Recognition of NusG by a designed nanobody

Target, the antitermination protein NusG from Bacteroidota (possibly a single domain of it): MSTKWYAIYTRPRWEKKVHGLLSQKGIESYCPLNKIRRKWSDRIKLIEEPLFKSYVFVKVTDEDRTAVRMTNGVVNFVYWNGKPGVIKDKEIQSIQKFLGEYENVSLIKMDLQKDDRVVVAAGPLMDQEGKVIEVKNKVAKVVIESLGYILVADIDKNNLISI

Starting nanobody: AVQLQASGGGFVQPGGSLRLSCAASGFTFSSYSMGWFRQAPGKEREFVSYIGDIFDYTYYADSVKGRFTISRDNSKNTVYLQMNSLRAEDTATYYCAKAEDNYDTDDDEPYYYWGQGTQVTVSS

Folding the sequences together gives this model.
């Protein structure tokens, strides 16, 4: 009865609320947040928005599934191609590391069935363990195979922000 | 500019089916969640269905669950609504919508940008 990371669907815009409600129940969850700096009048506002909209990750056993489903704003667990949407611990760690180092992150969808050669712009490309794989044209990337997405950030914009 | 053109409406008898289409342009379609809304004369616009940009997530109003199916084709920049087992109360103008995700508020729903609608009439 080991825990695994699963993906769950939430109602639209309920990602942060669901994470908070799960935490109140003592259920480990992760809502990856993308830091966006937006100019507002004469000031800069930092916004933290979900990177994966309508999704939250939970680390649970099969026995915890009902408690997760009964949480307000949870729609259901995710299934991909008839299999549970399980995410590797290393992939969760890679997302956490990337979002800790970079702001204004974007996603690129991988089509692993049609074209497993994703054109990678220059910049770091992190492997599943969060190590940088490629640096070219000042763009950082990390591949999250279980999700089928690449996280991307502009290094120069992030260097100016993270002073 | 963002353009959303809904089509495929028409007249149908109760129990019938229609398929709505919404052609999108002026934005990176695959990066945005999309939705369908409807408005009957003299009533407020109501949510019908939502499709996510990630993992093909779908979400439905209770009144249409099991009868309507939302889908999208990112290669054609098009979102669809398959409407089966239609009822008189489904009569409305149907609008497709682009979800704007403004997470600097505590609102319970996305903000939406929406275009022109297509009329669906269910009557004998």
């Amino acid at each position: 009865m080991s825990t695994k990371w699963y993906a769950i669907y939430t109602r639209p815009r309920w990602e942060k609320k669901v994470h908070g409600l799960l935490s109140q129940k003592g259920i480990e969850s992760y809502c990856p947040l993308n830091k966006i700096r937006r100019k507002w009048s004469d000031r800069i506002k930092l916004i933290e928005e979900p990177l994966f909209k309508s999704y939250v990750f939970v680390k649970v056993t099969d026995e915890d599934r009902t408690a997760v489903r009964m949480t307000n704003g949870v729609v259901n667990f995710v299934y991909w191609n008839g299999k549970p949407g399980v995410i590797k611990d290393k992939e969760i760690q890679s997302i956490q590391k990337f979002l800790g180092e970079y702001e204004n992150v974007s996603l690129i969808k991988m089509d692993l069935q049609k074209d497993d050669r994703v054109v990678v712009a220059a910049g770091p490309l992190m492997d599943q363990e969060g190590k940088v794989i490629e640096v070219k044209n000042k763009v950082a990337k990390v591949v999250i195979e279980s999700l089928g997405y690449i996280l991307v950030a502009d290094i120069d914009k992030n260097n100016l922000i993270s002073i | 500019a963002v353009q959303l053109q809904a089509s495929g409406g028409g007249f149908v008898q109760p129990g019938g089916s229609l398929r709505l289409s919404c052609a999108a342009s002026g934005f990176t379609f695959s990066s945005y969640s999309m939705g369908w809304f409807r408005q009957a004369p003299g009533k407020e616009r109501e949510f019908v269905s939502y499709i996510g940009d990630i993992f093909d997530y779908t979400y439905y109003a209770d009144s249409v669950k099991g009868r309507f199916t939302i889908s999208r084709d990112n290669s054609k920049n098009t979102v669809y609504l398959q409407m089966n087992s239609l009822r008189a109360e489904d009569t409305a103008t149907y609008y497709c919508a682009k979800a704007e995700d403004n997470y600097d508020t505590d609102d319970d729903e996305p903000y939406y940008y929406w275009g022109q609608g297509t009329q669906v009439t269910v009557s004998s």

The site has two neighbouring parts. Nanobody CDR2 meets a largely aromatic and aliphatic surface that includes target Tyr9, Phe52, Tyr55, Trp80 and Tyr149. CDR3 lies across a charged region around target Arg13, Glu15, Lys17 and Lys53. Residues are numbered sequentially along each chain, without an antibody numbering scheme. All structures and effects on binding are a prediction model's estimates, presumably reasonable but not measured. Each step modifies the incumbent, the best design so far.

1. G52D/I54L gives a predicted gain. In CDR2, Gly52 has no stable contact, whereas Asp52 rests against target Tyr9 and Tyr55 and hydrogen-bonds to the latter. Binder Leu54 keeps the isoleucine's contacts with target Phe52 and Tyr149, exchanges Leu107 for Tyr55, and adds a backbone hydrogen bond to Tyr149. Fuller engagement of these tyrosines may explain the gain, although this step cannot apportion it between the substitutions. Both are carried forward.

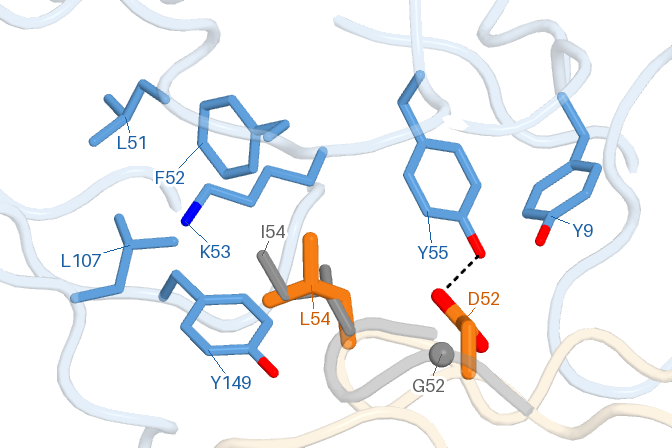
G52D/I54L near target Tyr9, Phe52, Tyr55 and Tyr149, with old side chains in gray, new ones in orange and target residues in blue. These views use one predicted model apiece and draw its polar contacts as dashes; only those that persist from model to model count as bonds in the text.

2. With N102Q, in CDR3, predicted binding is weaker. Either amide residue makes a backbone hydrogen bond to target Arg13, but binder Tyr103 no longer packs against target Glu15, and binder Asp104 loses a salt bridge to target Arg38. The extra methylene may therefore disturb the adjoining loop. Asn102 stays.

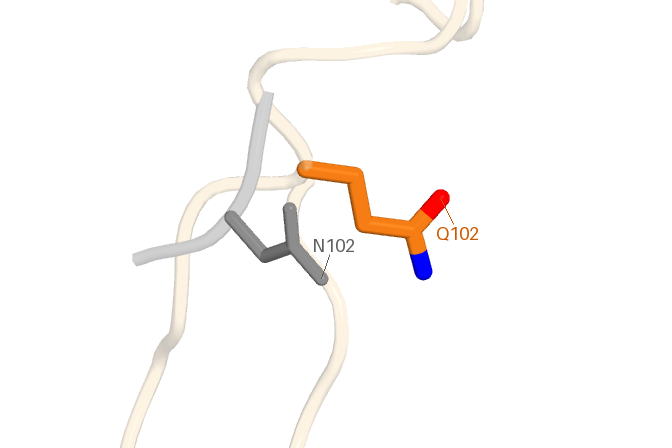
N102Q, with the old binder overlaid on the new pose and no target residue near enough to draw.

3. Y103D is predicted to be strongly damaging. The CDR3 tyrosine lies against target Arg13, Glu15, Glu49, Pro50 and Lys53, and hydrogen-bonds to Glu15. Aspartate replaces all of this with a salt bridge to Arg13. An ion pair apparently cannot repay the loss of the ring's broad packing, and the nearby target glutamates may also disfavor an acid. The incumbent stands.

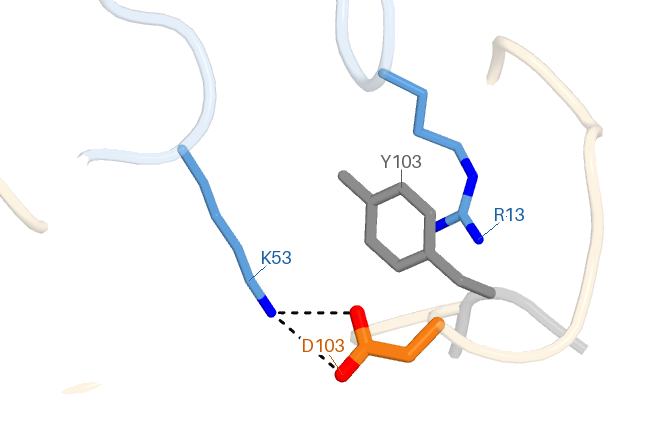
Y103D beside target Arg13 and Lys53, with the old binder overlaid on the new pose.

4. Y57Q is predicted to boost binding. In the incumbent's CDR2, Tyr57 touches target Tyr9 and Val75. Glutamine packs against target Tyr9, Tyr55 and Val78 and forms a backbone hydrogen bond with Tyr9. Nearby, binder Tyr50, Leu54 and Tyr59 pick up target Pro12, Leu107 and Arg11, respectively, suggesting that a slimmer, flexible side chain lets the whole loop settle. Gln57 joins the incumbent.

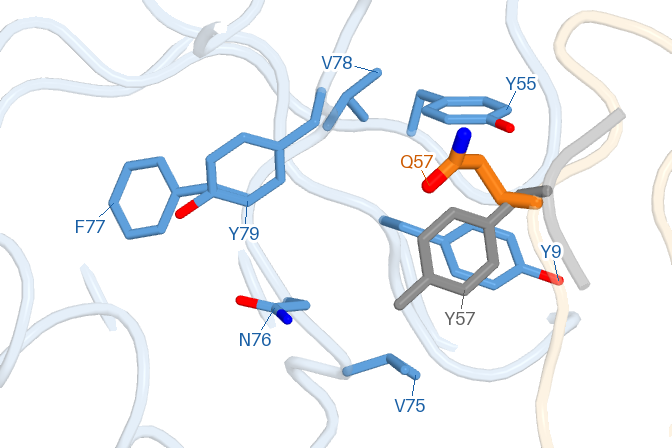
Y57Q among target Tyr9, Tyr55, Val75 and Val78.

5. D101Q leaves predicted binding about the same. This CDR3 residue still leans on target Lys53, although its backbone hydrogen bond to that lysine disappears. Neither the bond nor the negative charge seems essential here. With no advantage from the substitution, Asp101 is retained.

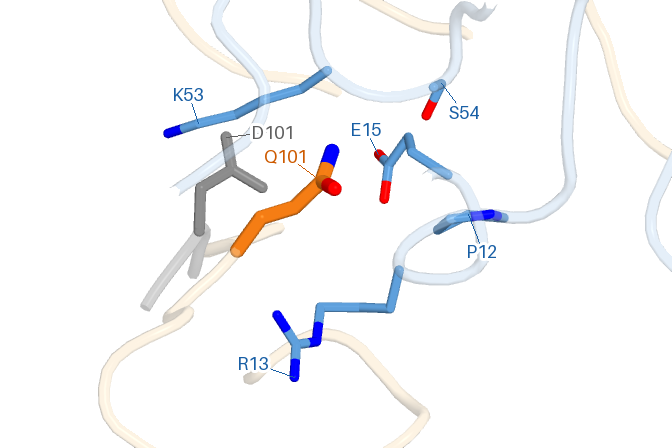
D101Q near target Arg13, Glu15 and Lys53.

6. N102D is predicted to be tolerated, with no appreciable change. The backbone hydrogen bond to target Arg13 persists. Aspartate is close to asparagine in size, so comparison with step 2 suggests that length matters more than charge at this position. The incumbent keeps Asn102.

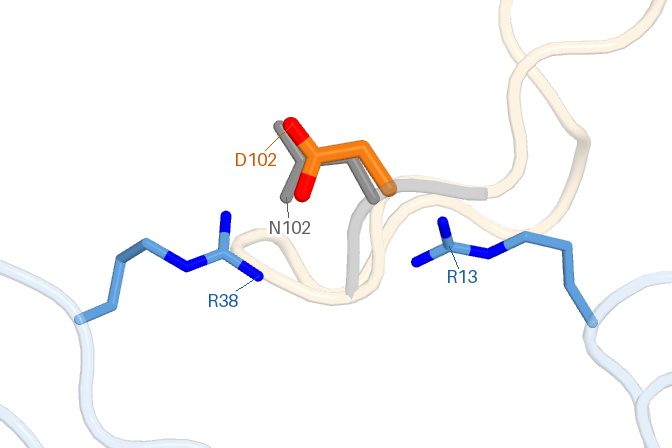
N102D with target Arg13 and Arg38.

7. After A99D, the modelled interaction gets stronger. Ala99 in CDR3 makes no lasting contact, but aspartate forms a salt bridge with target Arg13. Binder Asn102 and Tyr103 gain hydrogen bonds to the same arginine, while binder Thr105 and Asp107 give up their backbone bonds to it. The carboxylate plausibly anchors the arginine within a rearranged polar network. Asp99 is adopted.

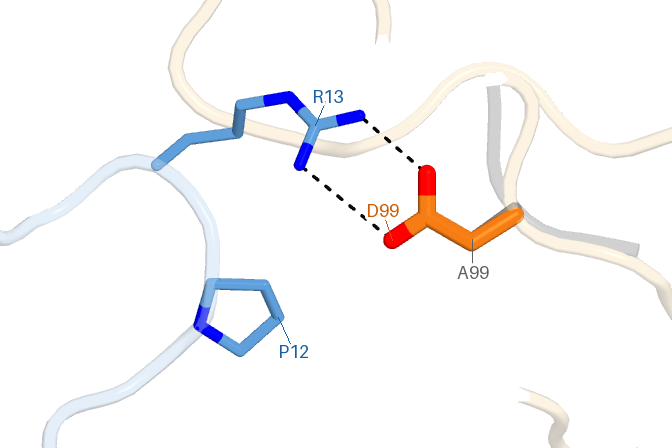
A99D beside target Pro12 and Arg13.

8. Y103H brings a large predicted loss. Histidine preserves much of the tyrosine's packing and the hydrogen bond to target Glu15, but loses the packing against Glu15 and the hydrogen bond to target Arg13. Binder Asn102 also loses its backbone bond to that arginine. Together with step 3, this suggests that the position needs both the size and the polar reach of tyrosine, which remains in place.

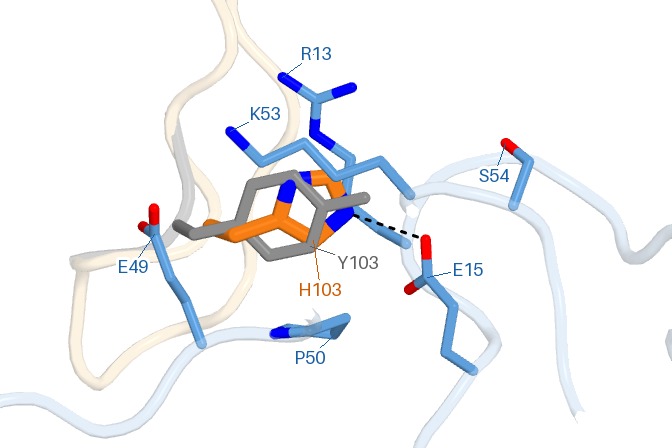
Y103H among target Arg13, Glu15, Glu49, Pro50 and Lys53.

9. Q57F is predicted to diminish binding sharply. Phenylalanine touches target Tyr9, Val75 and Val78, but lacks the glutamine's backbone hydrogen bond to Tyr9 and its contact with target Tyr55. Binder Tyr59 also parts from target Arg11. The pattern resembles that of the original binder Tyr57, so an aromatic ring probably fits poorly here despite the hydrophobic surroundings. Gln57 is kept.

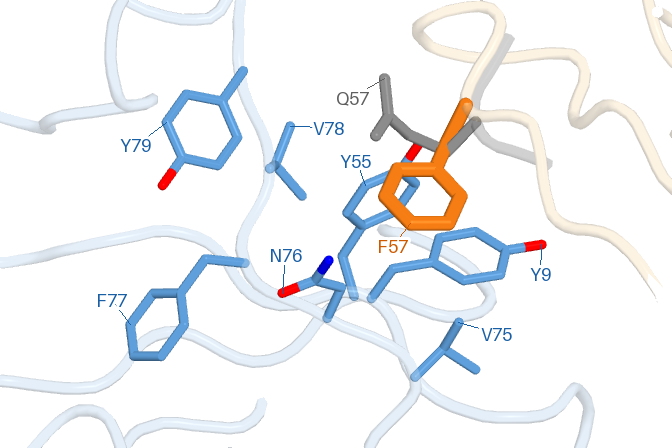
Q57F near target Tyr9, Tyr55, Val75 and Val78.

10. With L54W, the modelled interaction gets much weaker. Tryptophan still reaches target Tyr55, Leu107 and Tyr149, but the contact with target Phe52 and the backbone hydrogen bond to Tyr149 are gone. The indole is probably too bulky to sit as leucine does, and the substitution is dropped.

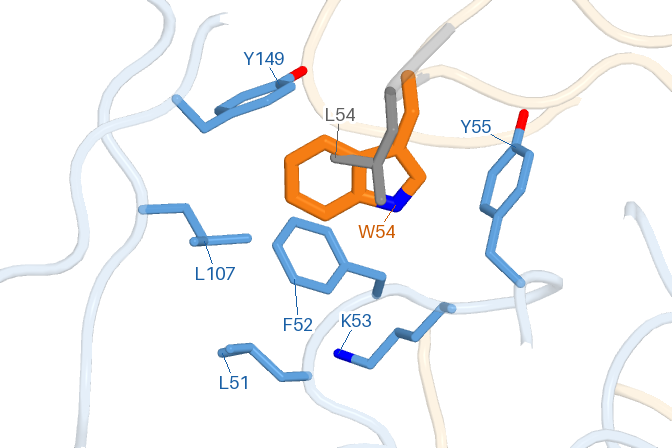
L54W among target Phe52, Tyr55, Leu107 and Tyr149.

11. For D99N, the predicted loss is large. Asparagine only grazes target Pro12, and the salt bridge to target Arg13 vanishes, along with the hydrogen bonds that binder Asn102 and Tyr103 gained in step 7. Because the two side chains have nearly the same shape, charge is the likely cause. This contrasts with binder position 102, where acid and amide appear interchangeable. Asp99 stays.

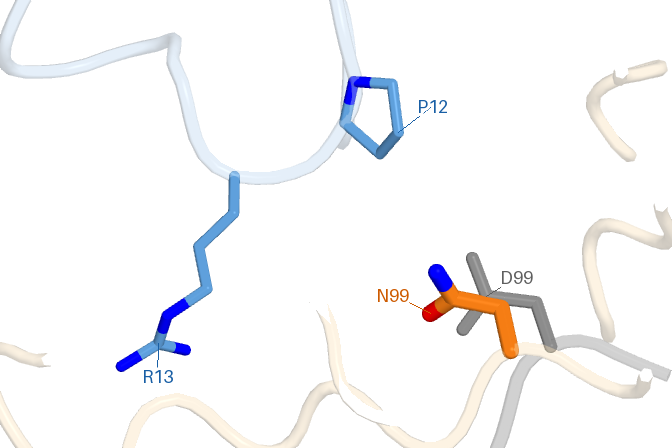
D99N next to target Pro12 and Arg13.

12. The reversion D52G makes predicted binding far weaker. Glycine gives up the packing against target Tyr9 and Tyr55 and the hydrogen bond to Tyr55. The effect spreads along CDR2: Leu54 leaves target Tyr55, Phe55 leaves target Trp80, and Gln57 loses its backbone bond to target Tyr9. This step isolates binder Asp52, which appears to support the loop as well as contact the target, and it is retained.

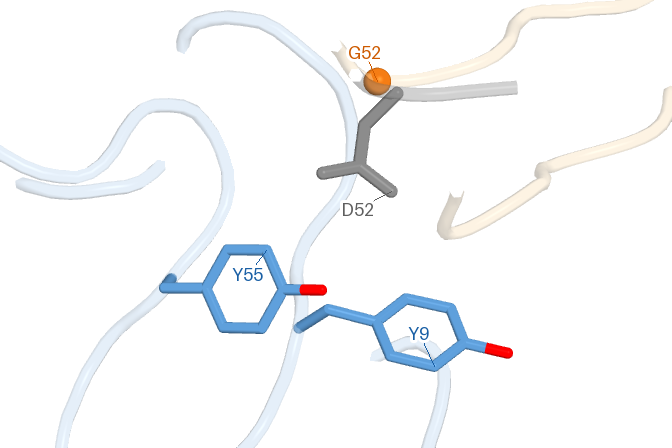
D52G with target Tyr9 and Tyr55.

13. Q57F/T58M is predicted to be severely damaging. Binder Phe57 again lacks the backbone bond to target Tyr9 and the contact with target Tyr55. Its neighbour Thr58 only brushes target Tyr9 and Val75, and methionine finds no stable partner. Since Q57F alone gives a large predicted loss, it could account for this one; T58M does not rescue it. Neither is kept.

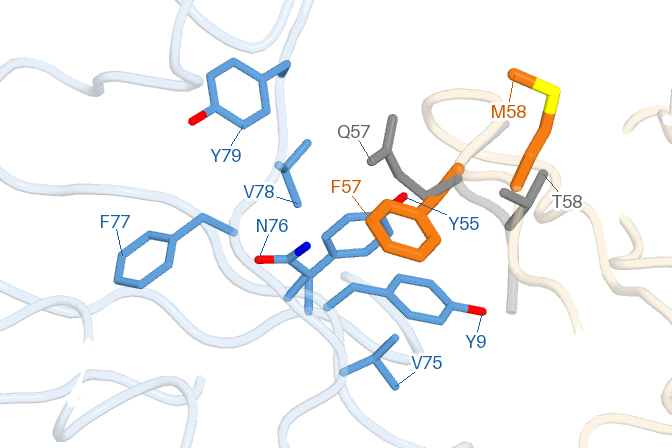
Q57F/T58M beside target Tyr9, Tyr55, Val75 and Val78.

14. L54I/D99A greatly weakens the modelled interaction. Binder Ile54 keeps most of the leucine's contacts, including the backbone bond to target Tyr149, and trades target Leu107 for Lys53. Binder Ala99 forfeits the salt bridge to target Arg13, and the surrounding hydrogen bonds revert to their earlier arrangement. Steps 7 and 11 implicate the missing charge, but the isoleucine's share is not isolated. The incumbent is unchanged.

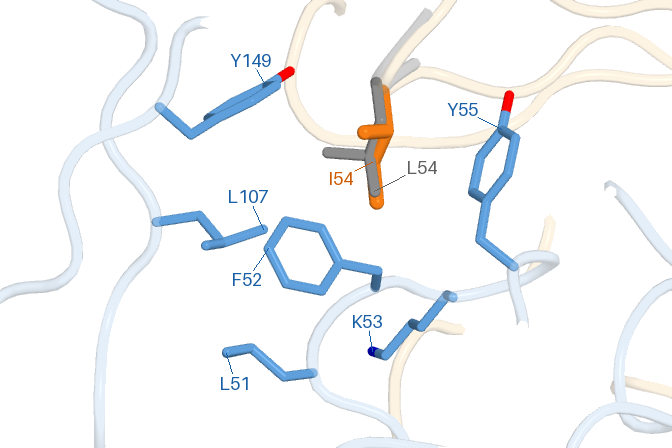
L54I among target Phe52, Lys53, Tyr55, Leu107 and Tyr149.

15. F55V/Y59W produces a large predicted loss. In the incumbent's CDR2, Phe55 lies against target Tyr55, Trp80, Leu147 and Tyr149, while binder Tyr59 meets target Arg11 and Val75. The variant cannot be placed reliably on the target, so no new contacts explain the result, and neither substitution can be blamed alone. Both are discarded.

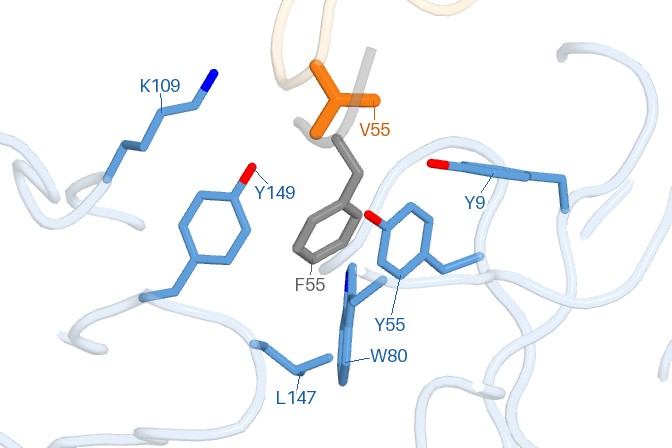
F55V with target Tyr55, Trp80, Leu147 and Tyr149.

The best design overall is the incumbent from step 7, carrying G52D/I54L/Y57Q/A99D. Its predicted binding is far stronger than that of the starting nanobody, and its interface is modelled with confidence.

Final nanobody: AVQLQASGGGFVQPGGSLRLSCAASGFTFSSYSMGWFRQAPGKEREFVSYIDDLFDQTYYADSVKGRFTISRDNSKNTVYLQMNSLRAEDTATYYCAKDEDNYDTDDDEPYYYWGQGTQVTVSS

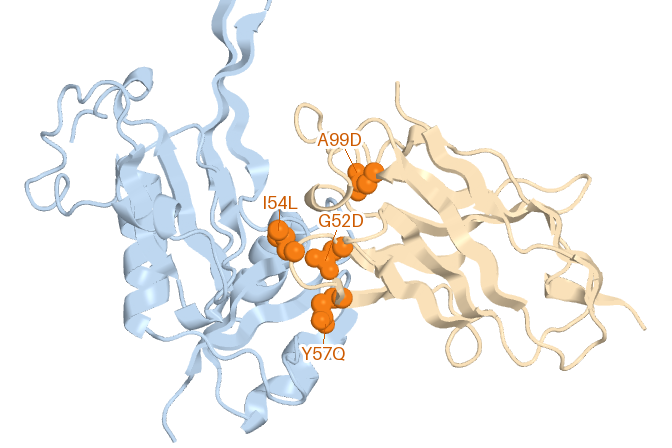
The whole final complex, with the target in pale blue, the binder in pale orange and side chains that differ from the start as orange spheres.

Against the aromatic part of this target, the predictions favor a closely fitting CDR2 that combines packing with hydrogen bonds. Binder position 52 suits an aspartate that bonds to target Tyr55, position 54 a medium aliphatic residue such as leucine, and position 57 a slender, polar glutamine beside target Tyr9. Binder Phe55 and Tyr59 supply further packing and are best preserved, although they are tested only together.

In CDR3, the predictions favor a negative charge at position 99, paired with target Arg13, and a tyrosine at 103 that spans target Arg13 and Glu15. There is some latitude at binder positions 101 and 102, which accept glutamine and aspartate, respectively. The binder choices to avoid are glycine at 52, tryptophan at 54, an aromatic ring at 57, a neutral residue at 99, the longer glutamine at 102, and a smaller replacement for Tyr103.